# Substitutions in a minibinder against NAD-dependent protein deacylase

The target was NAD-dependent protein deacylase.

Target sequence: MDLSQARAALKAARRVAVLTGAGISAESGIPTFRDAQTGHWARFRPEDLASPDAYRRDPDLVWEWYAGRYRDVLAAQPNRGHELLAELERRKGPGFFLATQNVDGLHARAGSGSAGGELVELHGNLLQARDELTGEVFPLAAPDELTLPPLSPNGQRMRPHIVWFGEYLPVDALDAAQRAFAGAEVALVIGTSSVVYPAAGLAAETLRRGGAVIEINPEATDLTPDATFSLRESASRGLELLLEDD

Starting binder sequence: RRKFRGDMFPLFVPDKDTGNMVYAQIDEDGKARVQVLLPDDDDDDEDEVSDAIVERAAAIVSKKLGDAEIEVKEKKRKGRTVLIDADIKLN

Folding the sequences together gives this model.
Amino acid sequence: MDLSQARAALKAARRVAVLTGAGISAESGIPTFRDAQTGHWARFRPEDLASPDAYRRDPDLVWEWYAGRYRDVLAAQPNRGHELLAELERRKGPGFFLATQNVDGLHARAGSGSAGGELVELHGNLLQARDELTGEVFPLAAPDELTLPPLSPNGQRMRPHIVWFGEYLPVDALDAAQRAFAGAEVALVIGTSSVVYPAAGLAAETLRRGGAVIEINPEATDLTPDATFSLRESASRGLELLLEDD
Amino acid sequence: RRKFRGDMFPLFVPDKDTGNMVYAQIDEDGKARVQVLLPDDDDDDEDEVSDAIVERAAAIVSKKLGDAEIEVKEKKRKGRTVLIDADIKLN
């Protein structure tokens, strides 16, 4: 498959599944969790803070860290990659599915999930907290009104609405992603890294069912040998090329 | 006592023989959360968790970790997903 064939396949497809990782948000200037480990945080790895055990030992420390990450994503804006995926959803309607490994909320801010397609946040959302007793999810207050730990309307302590190391992915989210990728005529895998591997499992479902897998990544990944087409570009540039009319 | 590195996980392994997909996330102390997505033709009314599914998933995770010892602590089913709590020790 070449670029012209990839464009034609995507244009013709009624069922499109997309997986995005950190690479789609790189142009928005969001620090990675590792990039954020400066100053006060330099003595911690993300793994030392993003776990149930860390939260149990020192919930105030964990919330202080997540409040910083929350402010980082609020300072950012969706980029062209996010906008082009929202436009693709508008074109495909209910046949469009987007799963993201990112927790920055930028897909939703660009309009994904609002035009008949589905948006699933596999690892949760930095802009949200979850009632520790009921599991109900609430938006965080604006930074100048945010108290830590945040309390739900029931007065219960809330935790970050984030999937931590050693926790299950949300069952319904993972099930929806697998169904969408298994049924996809074209799957896009955009901006994932070789260190995080959910893309290969989902992409394998698409390939096994006879669908095409198109990768957009500036570097080769573990998916690259199996992808139907791999475009060595940034997320925004690769999406421009892929969505371009011939 | 060795601690697991967080960047070694998560694992996401399609099982070609069964059609299952095995996802595992393991914390630094070796506490593992394993999710097995069963094929979409499974009966959602079945409440029991098959030991064969659990043993297969554990074997897959063990092999990916260099034949690590895995002790299943709890298992349950939610729809077509099997949820497994385990402790893992590296060899």

All structures and outcomes described here were computed predictions, not experimental measurements.

(1) The first variant carried L83Q and was predicted to bind worse than the starting design, which remained the running best. Leu83, on the binder's fifth strand, had rested against target Tyr168 and Val171. The variant could not be placed reliably on the target, so its contacts were unknown, but a polar amide probably suited this hydrophobic patch less well.

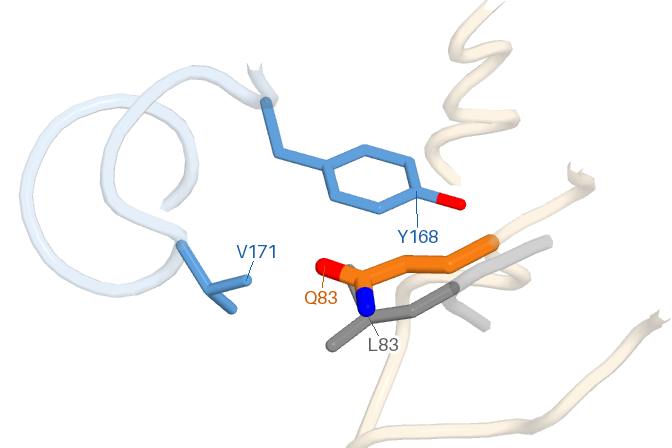
L83Q beside target Tyr168 and Val171, with the old side chain in gray, the new one in orange and target residues in blue. Each close-up shows one of several predicted models, with close polar atoms joined by dashes; some don't hold up in repeat predictions, and the text doesn't count them.

(2) With R80K and L83D together, predicted affinity fell sharply, and both were discarded. Arg80, in a binder loop, had formed a salt bridge with target Asp175 and a hydrogen bond with Gln178, while touching the like-charged Arg179. No dependable complex emerged. Lysine may have failed to reproduce those bonds, or aspartate may have brought a costly charge to the hydrophobic patch; their effects could not be separated.

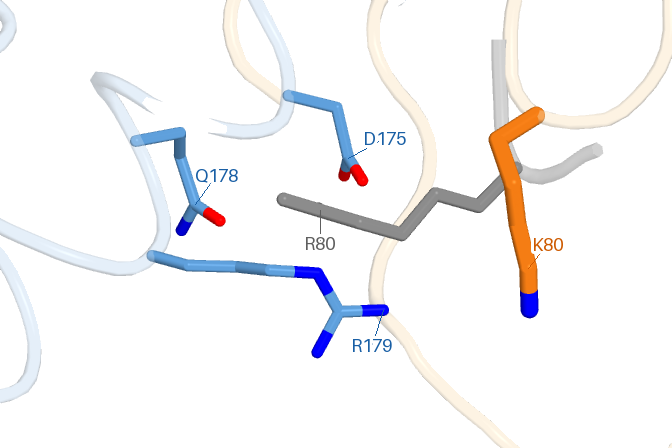
R80K with target Asp175, Gln178 and Arg179.

(3) The combination of D29E, K31V and L83Y was predicted to bind far worse. Binder Asp29, in a loop, had lain near the like-charged target Asp53, with which binder Lys31, on the third strand, formed a salt bridge. The new arrangement was uncertain, but valine could not keep that bridge, glutamate retained the negative charge, and tyrosine added bulk at position 83. No single substitution could be blamed.

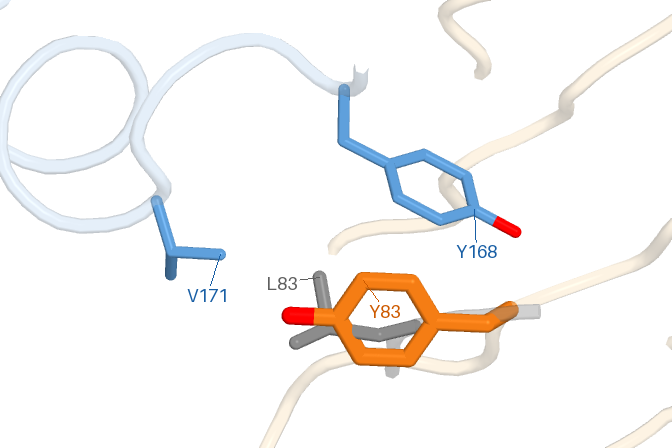
L83Y with target Tyr168 and Val171.

(4) R80M alone caused a large fall in predicted affinity. Methionine is long and flexible but lacks the charged, hydrogen-bonding tip that had engaged target Asp175 and Gln178. Losing those bonds was a plausible cause, although there was no trustworthy model to inspect.

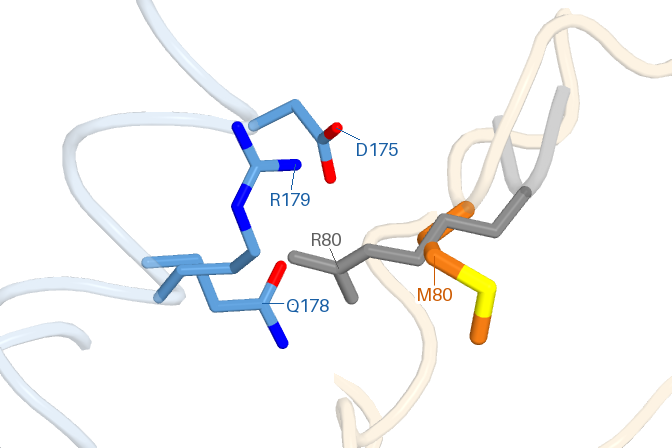
R80M with target Asp175, Gln178 and Arg179.

(5) D27E left predicted affinity about the same and was not kept. On the binder's second strand, Asp27 had sat near the negative target Asp53, whereas Glu27 lay against target Gly166. Binder Asp40 gained a salt bridge with target Arg179, but binder Glu28 approached the like-charged target Glu47, and binder Gln25 lost its hydrogen bond to the target backbone at Trp164 and its contact with Phe165. These gains and losses may have cancelled.

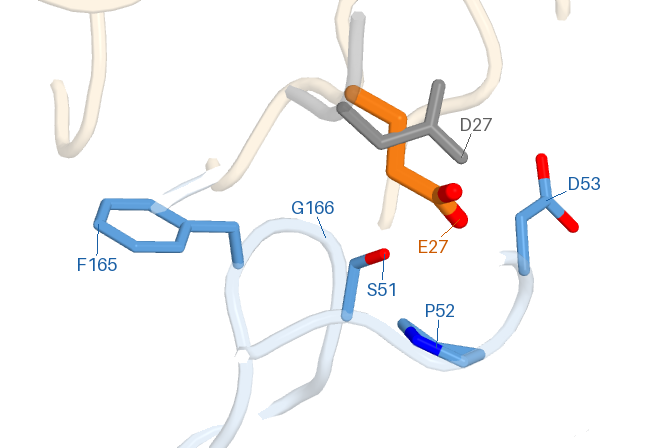
D27E with target Ser51, Pro52, Asp53, Phe165 and Gly166.

(6) The R80W variant was predicted to bind far worse than the running best, and its position on the target was unresolved. Like methionine, tryptophan offered nonpolar surface but no charge to pair with target Asp175, suggesting that bulk could not replace arginine's polar interactions.

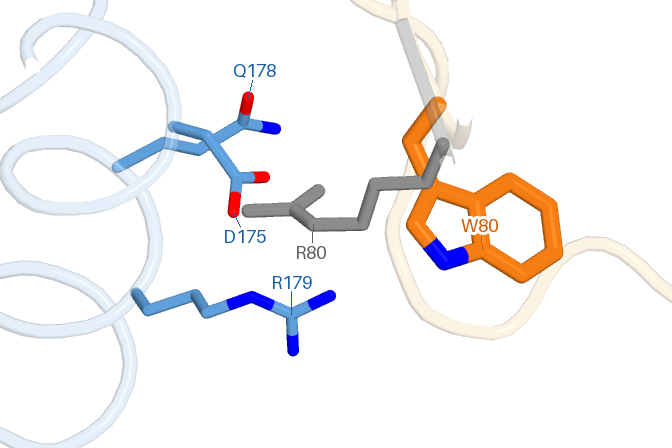
R80W with target Asp175, Gln178 and Arg179.

(7) M21Y lowered predicted affinity. Met21, on the binder's second strand, had fitted against the target's helical residues Gln178, Gly201 and Glu205. A rigid ring may have fitted there less easily than a flexible chain, but the modelled complex was too uncertain to show this.

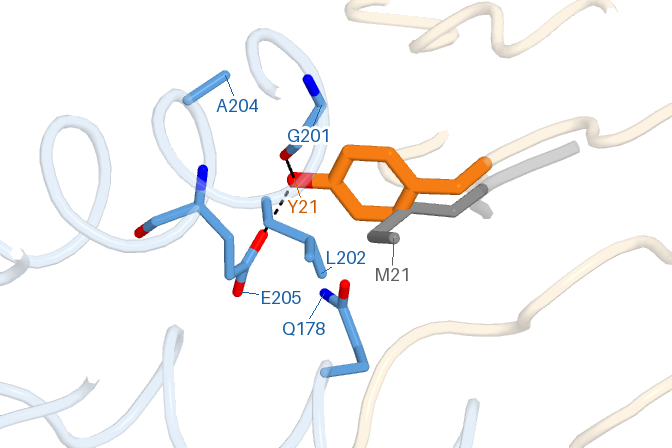
M21Y with target Gln178, Gly201, Leu202, Ala204 and Glu205.

(8) After Q35Y, predicted affinity fell steeply. From the binder's third strand, Gln35 had contacted target Tyr168 and Leu169 and hydrogen-bonded to the Leu169 backbone. No reliable geometry was obtained, though tyrosine was probably too large to preserve this close fit.

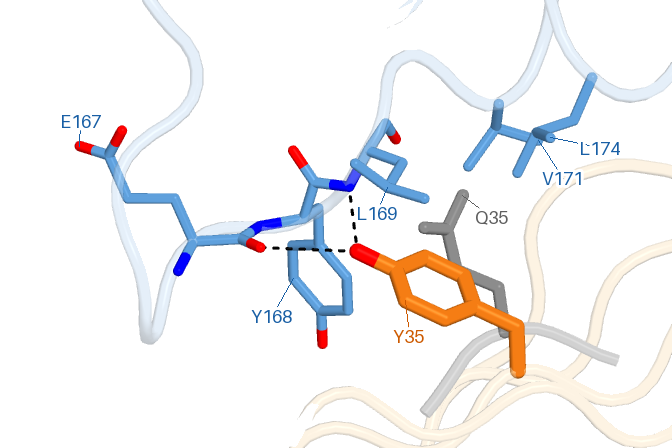
Q35Y with target Glu167, Tyr168, Leu169, Val171 and Leu174.

(9) L83F was predicted to bind far worse, leaving the starting design as the running best. Although phenylalanine kept the position hydrophobic, the variant found no convincing placement. Taken with L83Q, this suggested that the patch formed by target Tyr168 and Val171 favored leucine's size and shape as well as its nonpolar character.

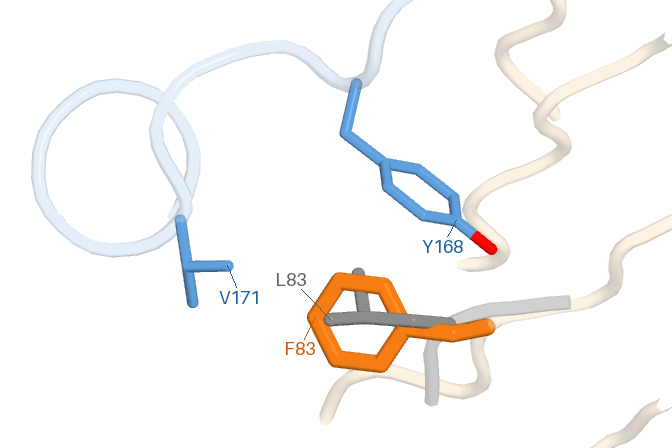
L83F with target Tyr168 and Val171.

(10) With R33K, predicted affinity rose, and the variant became the running best. Lys33, on the binder's third strand, lay against target Gly166, Glu167 and Tyr168, just as arginine had. Elsewhere, binder Asp40 gained a salt bridge with target Arg179, and binder Gln25 lost contact with target Phe165. Both shifts had also accompanied the neutral D27E, so the contacts did not clearly explain the gain.

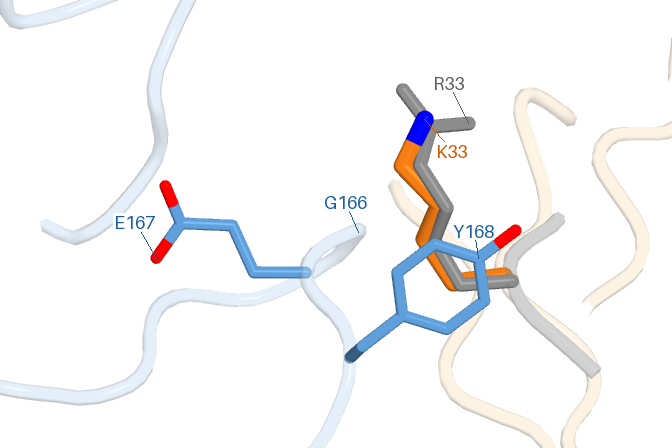
R33K with target Gly166, Glu167 and Tyr168.

(11) Adding P10L and Q35N gave a variant predicted to bind worse, and neither was retained. On the binder's first strand, Pro10 had rested on target Pro198, whereas Leu10 only grazed it and nearby residues. Binder Asn35 kept the hydrogen bond to the target Leu169 backbone and touched Leu174, but gave up glutamine's packing against Tyr168 and Leu169. The backbone hydrogen bond between binder Ile84 and target Tyr168 also disappeared. Either substitution might have loosened the fit.

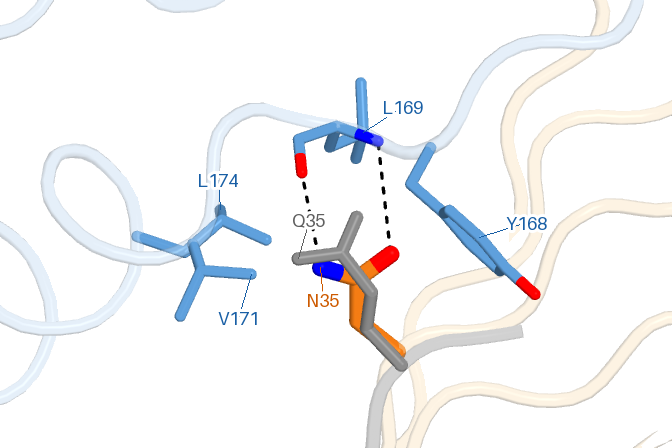
Q35N with target Tyr168, Leu169, Val171 and Leu174.

(12) F12M was predicted to bind better and was carried forward with R33K. Phe12, on the binder's first strand, had contacted target Tyr197, Pro198 and Gly201; methionine kept these and also reached Leu174 and Leu202. Binder Pro10 and Tyr23 gained contact with target Tyr197, although Tyr23 left target Pro198, and binder Gln25 regained target Phe165. The flexible chain perhaps followed this nonpolar surface more closely than the ring had.

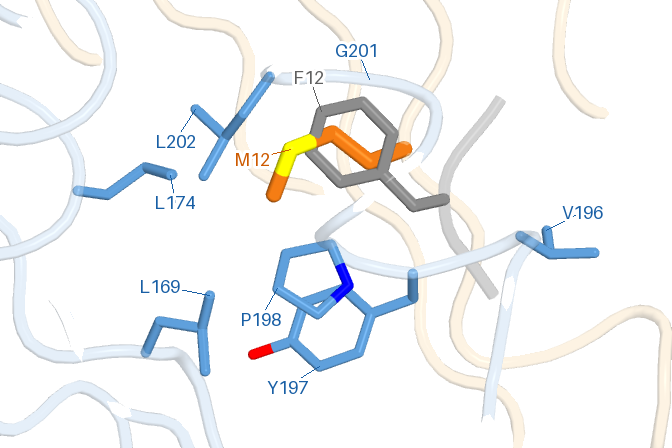
F12M with target Leu174, Tyr197, Pro198, Gly201, Leu202 and neighboring residues.

(13) P14L, Q25N and L37I together raised predicted affinity, and all entered the running best. Pro14, on the binder's first strand, had only skimmed a target helix, whereas leucine settled against its Ala204, Glu205 and Arg208. Binder Asn25 stayed against target Phe165 and hydrogen-bonded to the backbone at Trp164 and Glu167, where glutamine had bonded at Gly166. Ile37, on the binder's third strand, retained contact with target Leu174 and Gln178 but not Asp175. Binder Tyr23 gained a hydrogen bond to the target Glu167 backbone and contact with Tyr168, while binder Met21 lost target Glu205. Fuller packing and backbone bonding were both plausible contributors, but no substitution was tested alone.

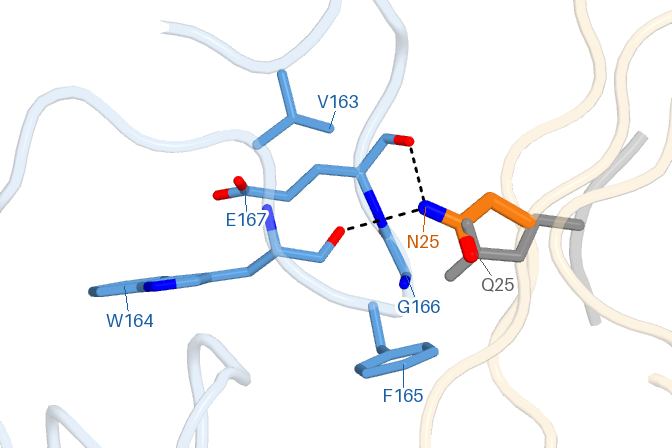
Q25N with the target loop from Val163 to Glu167.

(14) N25L produced a large drop in predicted affinity and was discarded. Leucine's side chain could not make the hydrogen bonds that binder Asn25 had formed with the target backbone at Trp164 and Glu167, and it merely brushed that loop. Binder Tyr23 gained contact with target Leu174 but lost its interactions with Glu167, Tyr168 and Tyr197. The exposed backbone of this loop appeared to need a polar partner.

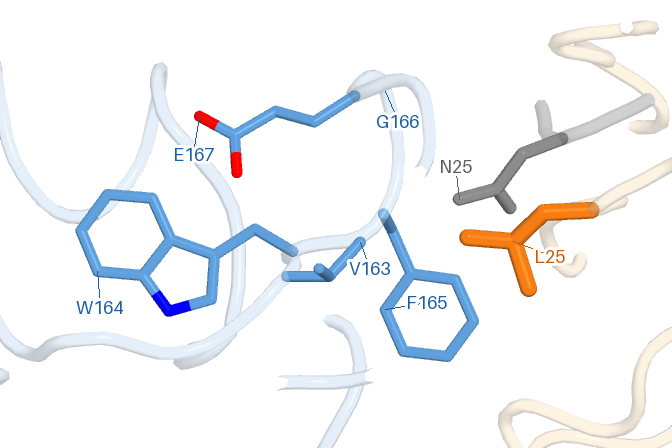
N25L with the target loop from Val163 to Glu167.

(15) The variant with P10E and L11F was predicted to bind better, and both substitutions were kept. On the binder's first strand, Glu10 preserved proline's contact with target Tyr197 and added a hydrogen bond to His123. Binder Phe11, like the leucine before it, scarcely reached target Tyr197. Binder Phe9, Met21 and Tyr23 gained contacts with target Phe165, Glu205 and Leu174, respectively. However, Tyr23 lost its interactions with target Glu167 and Tyr168, and binder Asp85 lost its hydrogen bond to that tyrosine. The new bond to His123 may have helped, but the two substitutions were not separated.

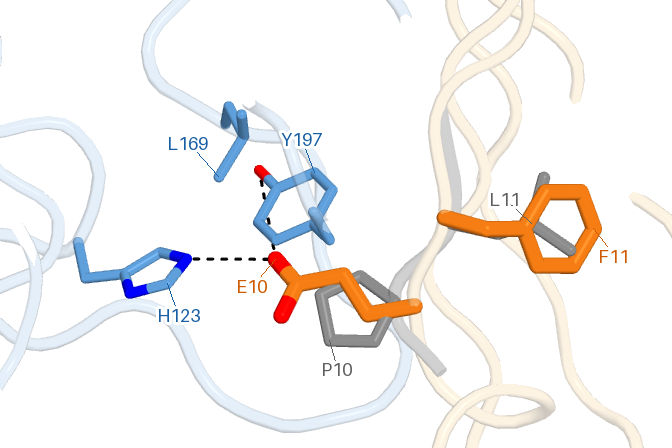
P10E and L11F with target His123, Leu169 and Tyr197.

This last variant was the best overall. It carried P10E, L11F, F12M, P14L, Q25N, R33K and L37I, had a confidently modelled interface, and was predicted to bind far better than the starting design.

Final binder sequence: RRKFRGDMFEFMVLDKDTGNMVYANIDEDGKAKVQVILPDDDDDDEDEVSDAIVERAAAIVSKKLGDAEIEVKEKKRKGRTVLIDADIKLN

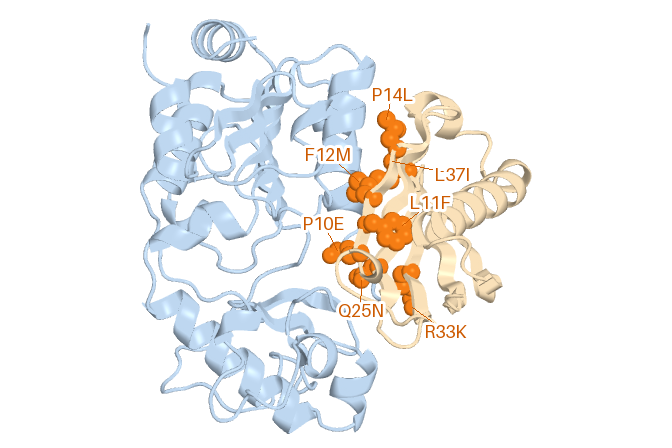
The final complex, with the target in pale blue, the binder in pale orange and side chains that differ from the start as orange spheres.

Against this target, the predictions favored a binder whose strands offered polar side chains to exposed loop backbone and aliphatic side chains to the surfaces around it. Along the target loop from Trp164 to Leu169, they favored amides at binder positions 25 and 35 and lysine at 33, with binder Ile84 adding a backbone hydrogen bond. For packing, they favored methionine at binder positions 12 and 21, near target Gly201 and Leu202, and leucine at 83, against target Tyr168 and Val171. Arginine was preferred at binder position 80, facing target Asp175 and Gln178. Binder Glu10, Leu14 and Ile37 also contacted the target but were supported only as parts of combinations. The predictions disfavored aromatic rings at binder positions 12, 21, 35, 80 and 83, loss of the positive charge at 80, a polar side chain at 83, and a nonpolar one at 25.